Designing an antibody Fv against Pcc1

How can an antibody grip a surface where hydrophobic side chains lie among charges of both signs? That is the problem posed by this site on transcription factor Pcc1, from the TACK group, which spans several strands and a helical stretch.

Target sequence: MNYGARIEINFIDDRYAKLVYASLSPDMNFKYETLAASIMLDGNRVICRIDSEDMSKLKGVLNSLLRLLKVISDLSVV

Starting Fv: VH: EVQLQQSGAELVKPGASVKLSCTASGFTSDFYIMHWVKQRPEQGLEWIGRIGDDPSDAKYDPKFQGKATITADTSSNSAYLQLSSLTSEDTAVYYCSRSEGSNILEYWGQGTLVTVSA VL: DIQMTQSPSSLSASLGGKVTITCKASQDIDKWLAWYQHKPGKGPRLLIHYADILQPGIPSRFSGSGSGRDYSFSISNLEPEDIATYYCLQYDSGYTFGGGTKLEIK

Modelled complex:
């Protein structure tokens, strides 16, 4: 893979990390052609790895991740 | 077939150090967390600590801080547990365990017996 | 730190019978609890995760239940291969094992 990103999100609350992991994992666990995404829960951390041979595809997945995080953040007022 | 293979039994003297290894084979993912667990007969199982995909970021239960050092070598698919300043309380079976995705301890090695004896 | 109290510490039961083991957490762990079978000379075997979800390949005579602080694990139709020590593990915050339950079949 020519391009990669590792995104580590640290939460104060382990349960919120679990919620975020569960919410993201359907969209952040895949392999499609030369694009791959993986997600891992580690205590209070959620760690995403994105690998691609194409920068535009990497950027697209990263943007999708950030949008999902924004939605989750807005919903966690509950 | 996935397997975690641990190094052989150790007989060591008080005050010494020992380094145990755990090597993964047959796994398709390289995105995982390796854990270490201690078993003494009187105390059952105790979690020692873990190391993830970043080898600089090992974390420990407070009881093992200063006693245990966890490292990894991604090129050999291996993780290591070093125990320092050994005493009779360190006599135990030590297990490695692997978690993928979720933080559950799903896969386990066969265990390594460490005996600390003068 | 979350403490886990597992009861009983040992159990005797007859073939074909049923046993129940309990674990109580010092705080609400929201079903983040696993059950393991451990036999001498081998690594522990994961049976159940998230309190009540059976791992693939584990017989349905193993079951788990519970919520909050109180969790139970049962084996029905006991077989000789079930002779082992059983542990709960909380994985809500950090990792804490219960003290274990040695199962004998008489």
């Amino acid at each position: 893979m020519n391009y990669g990103a590792r995104i580590e999100i640290n939460f104060i609350d382990d349960r919120y990390a679990k919620l975020v992991y569960a919410s993201l994992s359907p969209d952040m666990n895949f392999k499609y052609e030369t694009l791959a995404a993986s997600i891992m829960l580690d205590g209070n951390r959620v760690i995403c790895r994105i690998d691609s041979e194409d920068m535009s595809k990497l950027k697209g997945v990263l943007n999708s991740l950030l949008r999902l995080l924004k939605v989750i953040s807005d919903l966690s007022v509950v | 077939e996935v397997q975690l293979q641990q190094s052989g039994a150790e007989l060591v003297k008080p005050g010494a150090s020992v380094k145990l290894s755990c090597t993964a084979s047959g796994f398709t993912s390289d995105f995982y967390i390796m854990h270490w667990v201690k078993q003494r007969p009187e105390q059952g199982l105790e979690w020692i600590g873990r190391i993830g995909d970043d080898p600089s970021d090992a974390k420990y239960d407070p009881k093992f801080q200063g006693k245990a050092t966890i490292t990894a070598d991604t090129s050999s698919n291996s993780a290591y547990l070093q125990l320092s300043s050994l005493t009779s309380e360190d006599t135990a079976v030590y297990y490695c365990s692997r978690s993928e995705g979720s933080n559950i301890l799903e896969y386990w090695g066969q265990g390594t017996l460490v005996t600390v004896s003068a | 730190d979350i403490q886990m109290t597992q009861s009983p510490s040992s159990l005797s039961a007859s073939l074909g019978g049923k046993v129940t083991i309990t674990c109580k957490a010092s705080q609400d762990i929201d079903k983040w609890l696993a059950w393991y079978q451990h036999k001498p000379g081998k690594g522990p075997r994961l049976l159940i995760h998230y309190a009540d979800i059976l791992q693939p390949g584990i017989p349905s005579r193993f079951s788990g239940s519970g919520s909050g602080r109180d969790y139970s694990f049962s084996i029905s139709n006991l077989e000789p291969e079930d002779i082992a020590t059983y542990y709960c593990l909380q994985y809500d915050s950090g990792y804490t094992f219960g003290g274990g339950t040695k199962l004998e079949i008489k």

HC and LC mark the binder's heavy and light chains, each numbered sequentially, and residues without a chain label belong to the target. Every structure and every effect on binding described here comes from computation, with no experiment behind it. The starting design serves as the current lead until a variant displaces it.

1. Q: What does HC S102V + LC D28S do? A: The calculation disfavors it. HC V102 keeps the backbone hydrogen bond to Y21 and adds packing there, but LC S28 loses the backbone bond to R15. Packing of HC R50 against D42 and of LC D92 against R15 also goes, and these losses may outweigh the gain.

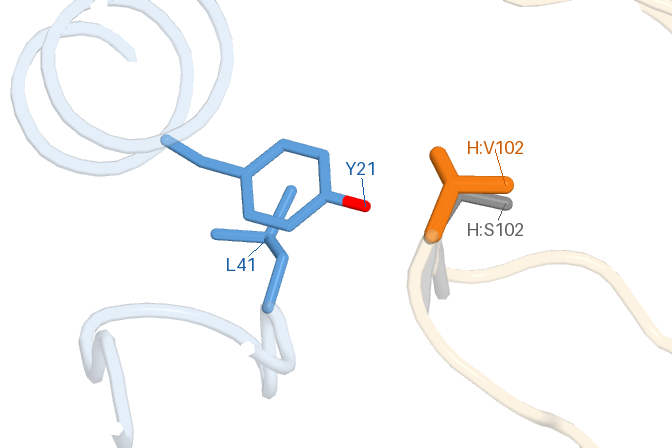
HC S102V near Y21 and L41, with the old side chain gray, the new one orange and target residues blue. These views use one predicted model apiece and draw its polar contacts as dashes; some don't hold up in repeat predictions, and the text doesn't count them.

2. Q: How does HC R50E + HC D54I fare? A: It is strongly disfavored, and the complex cannot be modelled reliably. In the current lead, HC R50 forms a salt bridge with D42, while HC D54 only grazes R6. A glutamate facing D42 would probably repel it, though the two changes are not separated.

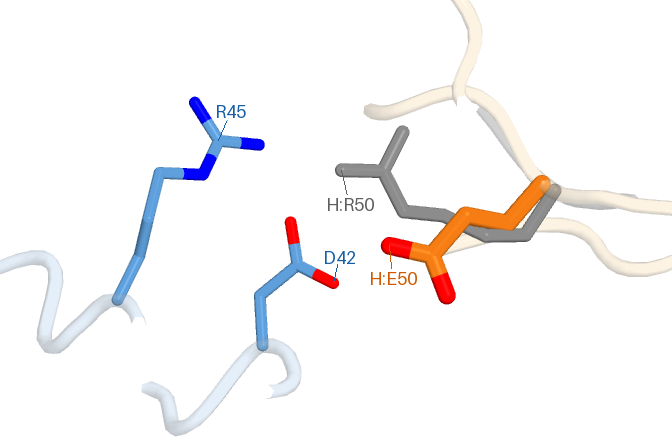
HC R50E with D42 and R45.

3. Q: What follows from HC D30E + LC Y91W? A: The calculation strongly disfavors the pair and finds no dependable binding geometry. HC D30 had paired with R49, and the backbone of LC Y91 had bonded to K18. Both changes preserve chemical class, so added length or bulk may be the difficulty.

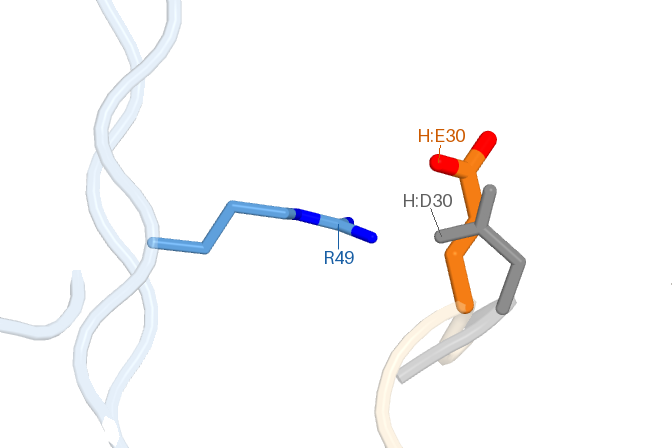
HC D30E beside R49, superimposed on the earlier design's pose.

4. Q: What about LC S93P alone? A: It is heavily disfavored, leaving the binder's placement uncertain. The serine makes only marginal contact with D14, which explains little. Proline restricts the backbone and might distort the loop that presents neighboring LC D92 to R15 and K18.

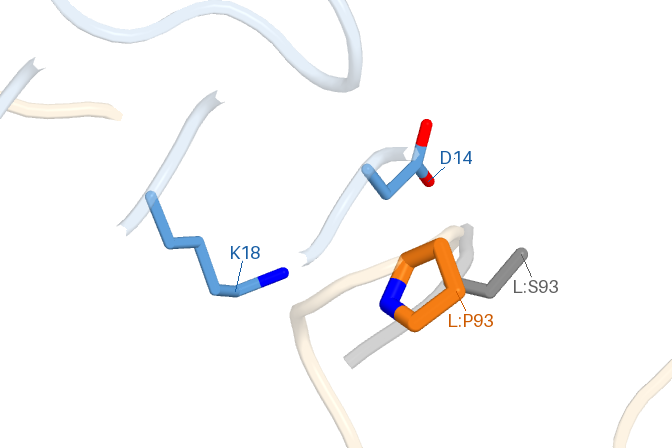
LC S93P near D14 and K18, superimposed on the earlier design's pose.

5. Q: What happens with HC G52L? A: This change is favored by the calculation and gives the new current lead. Glycine had no consistent contact, whereas leucine reaches I47. Covering that hydrophobic strand residue plausibly outweighs the lost packing of HC R50 against D42 and of LC D92 against R15.

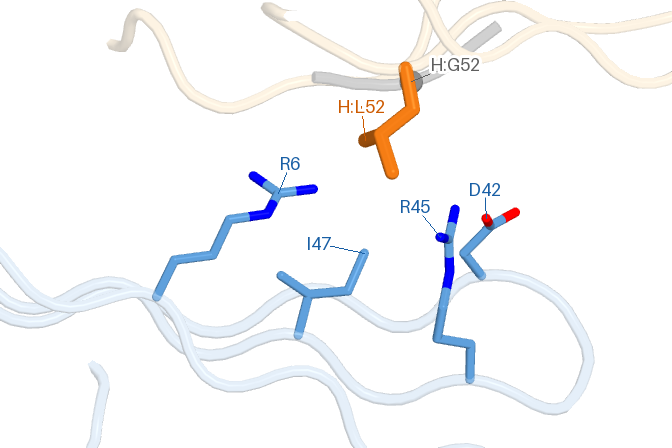
HC G52L among R6, D42, R45 and I47.

6. Q: How does HC S102D + HC N103G compare? A: The calculation favors it, and both changes are carried forward. HC D102 retains the backbone bond to Y21 and now rests against that residue, while HC G103 gives up most contact with L41. Elsewhere, LC S93 gains a hydrogen bond to D14 and HC L52 slips off I47. Valine also packed against Y21 in step 1, so that contact is no guarantee, and neither change can be credited alone.

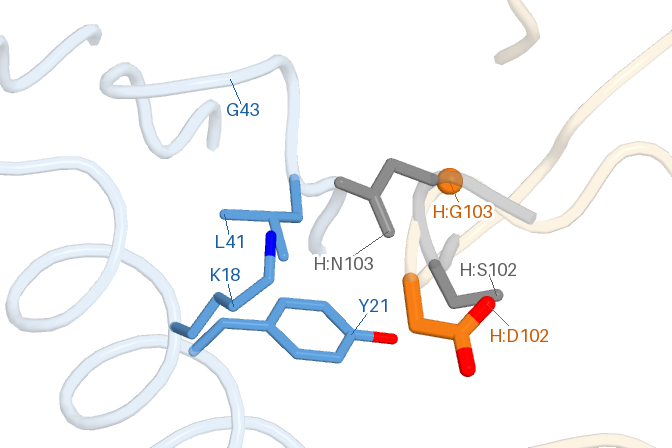
HC S102D + HC N103G with K18, Y21, L41 and G43.

7. Q: What comes of HC G103A + LC D92K? A: The pair is strongly disfavored. Alanine restores packing against L41, but LC K92 loses the salt bridge to R15 and the backbone bond to K18, pressing a positive side chain against both. LC D28 also loses its bond to R15. Charge repulsion is the likeliest explanation.

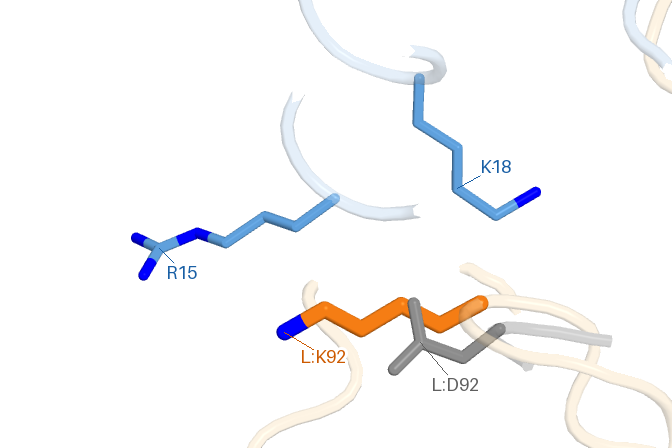
LC D92K with R15 and K18.

8. Q: What does HC F31N + HC I33L do? A: Favored by the calculation, this variant becomes the current lead. Phenylalanine had lain across S38, I39, M40, I47 and R49. Asparagine still packs against M40 and R49, and it hydrogen-bonds to the S38 side chain and the backbones of S38 and I47. An amide, both donor and acceptor, seems well suited to these strands. HC L33 keeps the contacts with M40 and D42, and HC L52 regains I47. HC D30 now packs against R49 but nears the like-charged D51, and LC S93 releases D14. The improvement belongs to the pair.

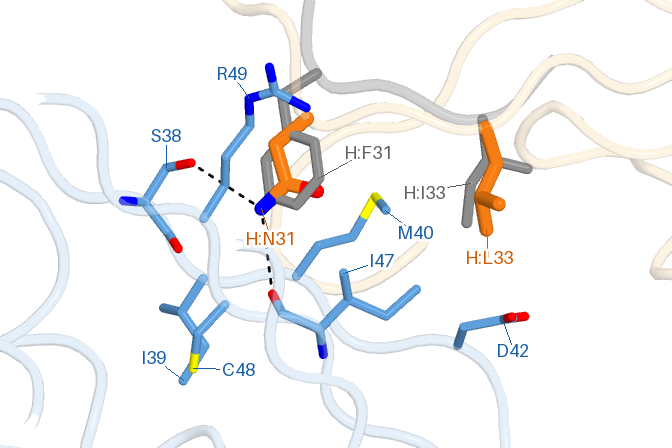
HC F31N + HC I33L with S38, I39, M40, D42, I47, C48 and R49.

9. Q: How does HC Y32M + HC D57Q fare? A: The calculation disfavors it by a wide margin. Either residue at HC 32 merely brushes M40, while HC Q57 reduces the salt bridge with R45 to a hydrogen bond. Losing that charge pair probably matters, as may the lost packing of HC D30 against R49 and of HC L52 against I47.

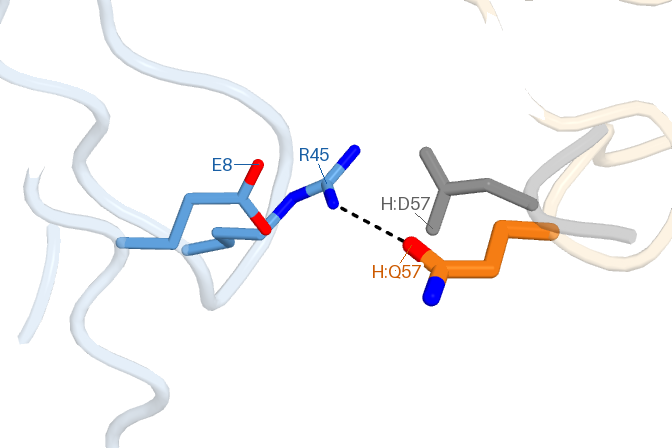
HC D57Q with E8 and R45.

10. Q: What is the effect of LC D28G? A: The calculation is essentially indifferent, so the current lead keeps LC D28. The hydrogen bond to R15 comes from the binder's backbone and survives with glycine, suggesting that this side chain contributes little.

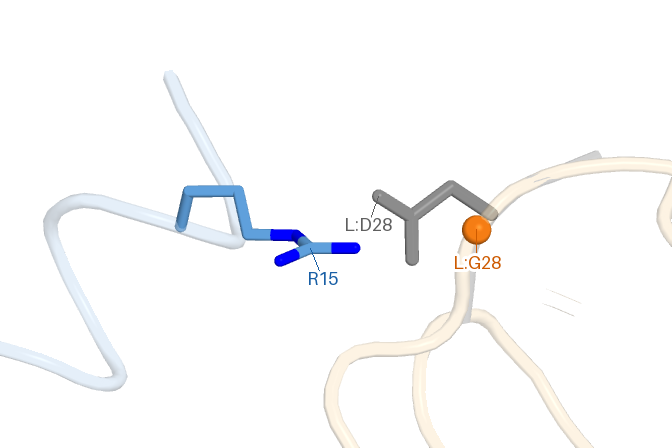
LC D28G beside R15.

11. Q: What about HC D57S + HC G101L? A: It is strongly disfavored, and no trustworthy arrangement of the complex emerges. Serine removes the charge that paired with R45. Leucine adds bulk where HC G101 bonds backbone to backbone with L41. Either could be responsible.

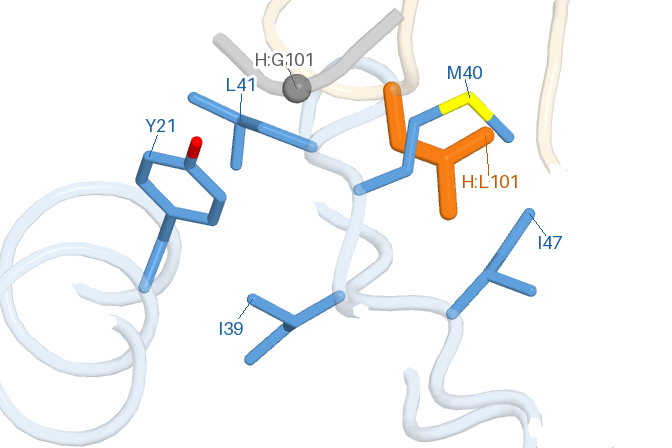
HC G101L with Y21, I39, M40, L41 and I47, superimposed on the earlier design's pose.

12. Q: How does HC G101F fare by itself? A: The calculation disfavors it. The backbone bond to L41 persists and the ring adds contact with N29, so the contacts do not explain the result. The loop may need a conformation that glycine adopts more easily.

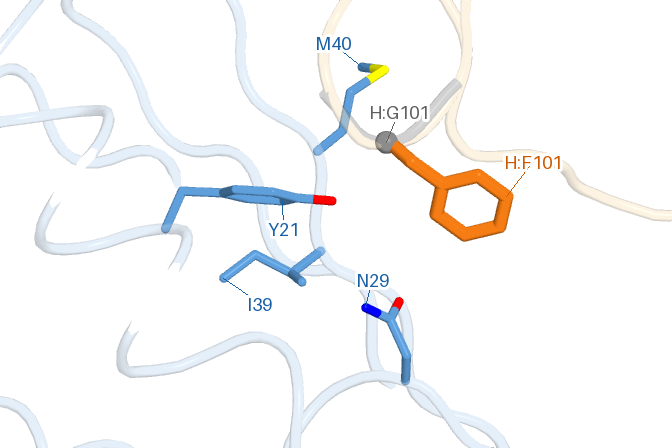
HC G101F with Y21, N29, I39 and M40.

13. Q: What follows from HC N31I + HC E100D? A: This pair is disfavored. Isoleucine lies against M40 and I47 but cannot make the amide's hydrogen bonds, and HC D30 loses its salt bridge to R49. Either acid at HC 100 scarcely reaches M40, so HC I31 is the likelier cause.

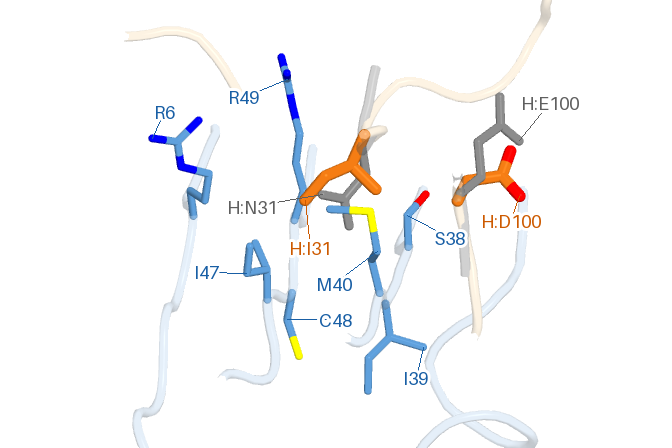
HC N31I + HC E100D with R6, S38, I39, M40, I47, C48 and R49.

14. Q: What does HC N31Y do alone? A: It is disfavored by the calculation. Tyrosine spreads over S38, M40, I47, C48 and R49, but the hydrogen bonds to S38 and I47 disappear, as does the packing of HC D30 against R49. Despite some contacts gained elsewhere, well-placed polar bonds appear to be worth more here than broad aromatic coverage.

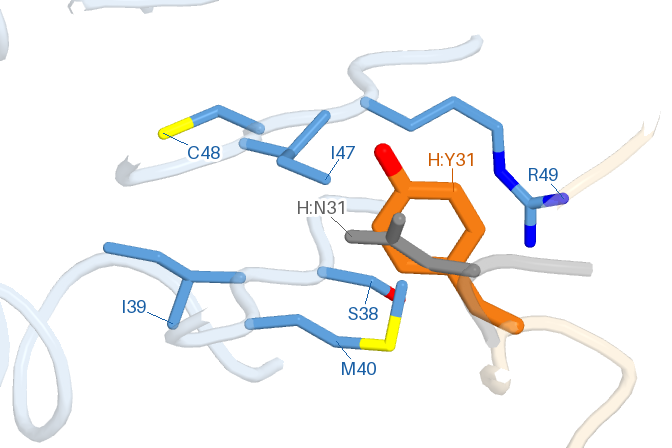
HC N31Y with S38, I39, M40, I47, C48 and R49.

15. Q: How does HC D30E + HC S99L compare? A: The calculation strongly disfavors it. HC L99 gains packing against M40, but HC E30 loses the R49 salt bridge while staying near D51. HC L52 also leaves I47, and LC W32 leaves L41. Together with step 3, this suggests that glutamate is too long here, although it is never tested alone.

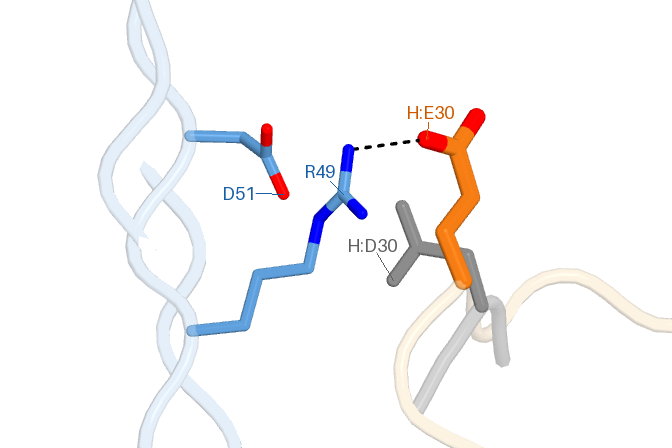
HC D30E with R49 and D51.

16. Q: What happens with HC L52N? A: The change is disfavored. Asparagine abandons I47 and only skims R6 and R45, while HC D53 switches its salt bridge from R6 to R49. As in step 5, a hydrophobic side chain seems the better partner for I47.

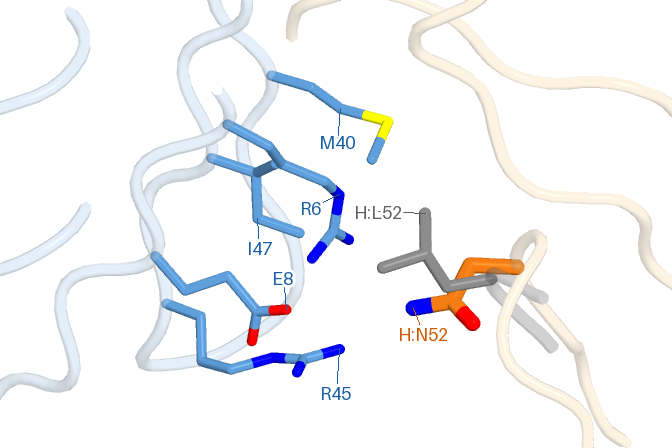
HC L52N among R6, E8, M40, R45 and I47.

17. Q: What comes of HC G101A + HC D102S? A: The calculation disfavors the pair. The backbone bonds to L41 and Y21 remain, but serine no longer packs against Y21. That loss, the removal of glycine's flexibility, or both may account for the result.

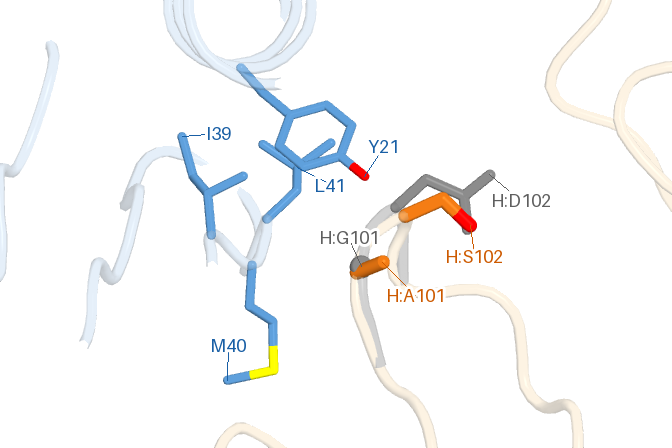
HC G101A + HC D102S with Y21, I39, M40 and L41.

The best design overall is the one from step 8, carrying HC F31N + HC I33L + HC G52L + HC S102D + HC N103G. The calculation strongly favors it over the start and models its interface with confidence.

Final Fv: VH: EVQLQQSGAELVKPGASVKLSCTASGFTSDNYLMHWVKQRPEQGLEWIGRILDDPSDAKYDPKFQGKATITADTSSNSAYLQLSSLTSEDTAVYYCSRSEGDGILEYWGQGTLVTVSA VL: DIQMTQSPSSLSASLGGKVTITCKASQDIDKWLAWYQHKPGKGPRLLIHYADILQPGIPSRFSGSGSGRDYSFSISNLEPEDIATYYCLQYDSGYTFGGGTKLEIK

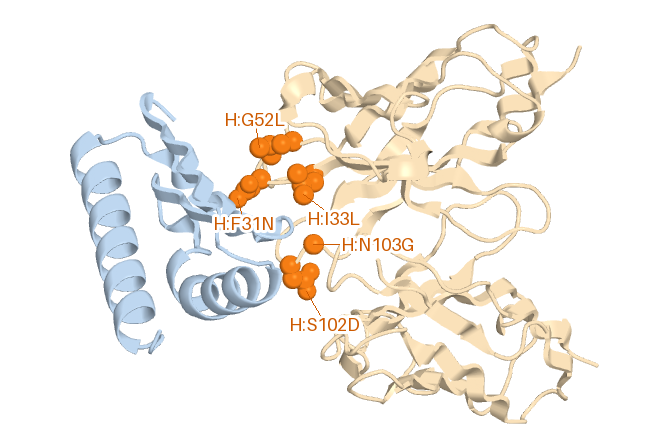
The whole final complex, with the target pale blue, the binder pale orange and side chains that differ from the start as orange spheres.

At the center of this site, the predictions favor hydrogen bonds to the strands, flanked by aliphatic packing. That means a small amide at HC 31 for S38 and I47, leucine at HC 52 for I47, an aliphatic residue at HC 33 over M40, and glycine at HC 101, whose backbone meets L41. Beside Y21 and L41, HC D102 and HC G103 are favored as a pair.

Around that center, the predictions favor complementary charges: HC D30 with R49, HC R50 with D42, HC D53 with R6, HC D57 with R45, and LC D92 with R15 and K18. Support for these comes from the modelled contacts and from combined changes. The calculation argues against reversing or removing those charges, lengthening HC D30, placing a large or hydrophobic residue at HC 31, adding a side chain at HC 101, or putting proline at LC 93.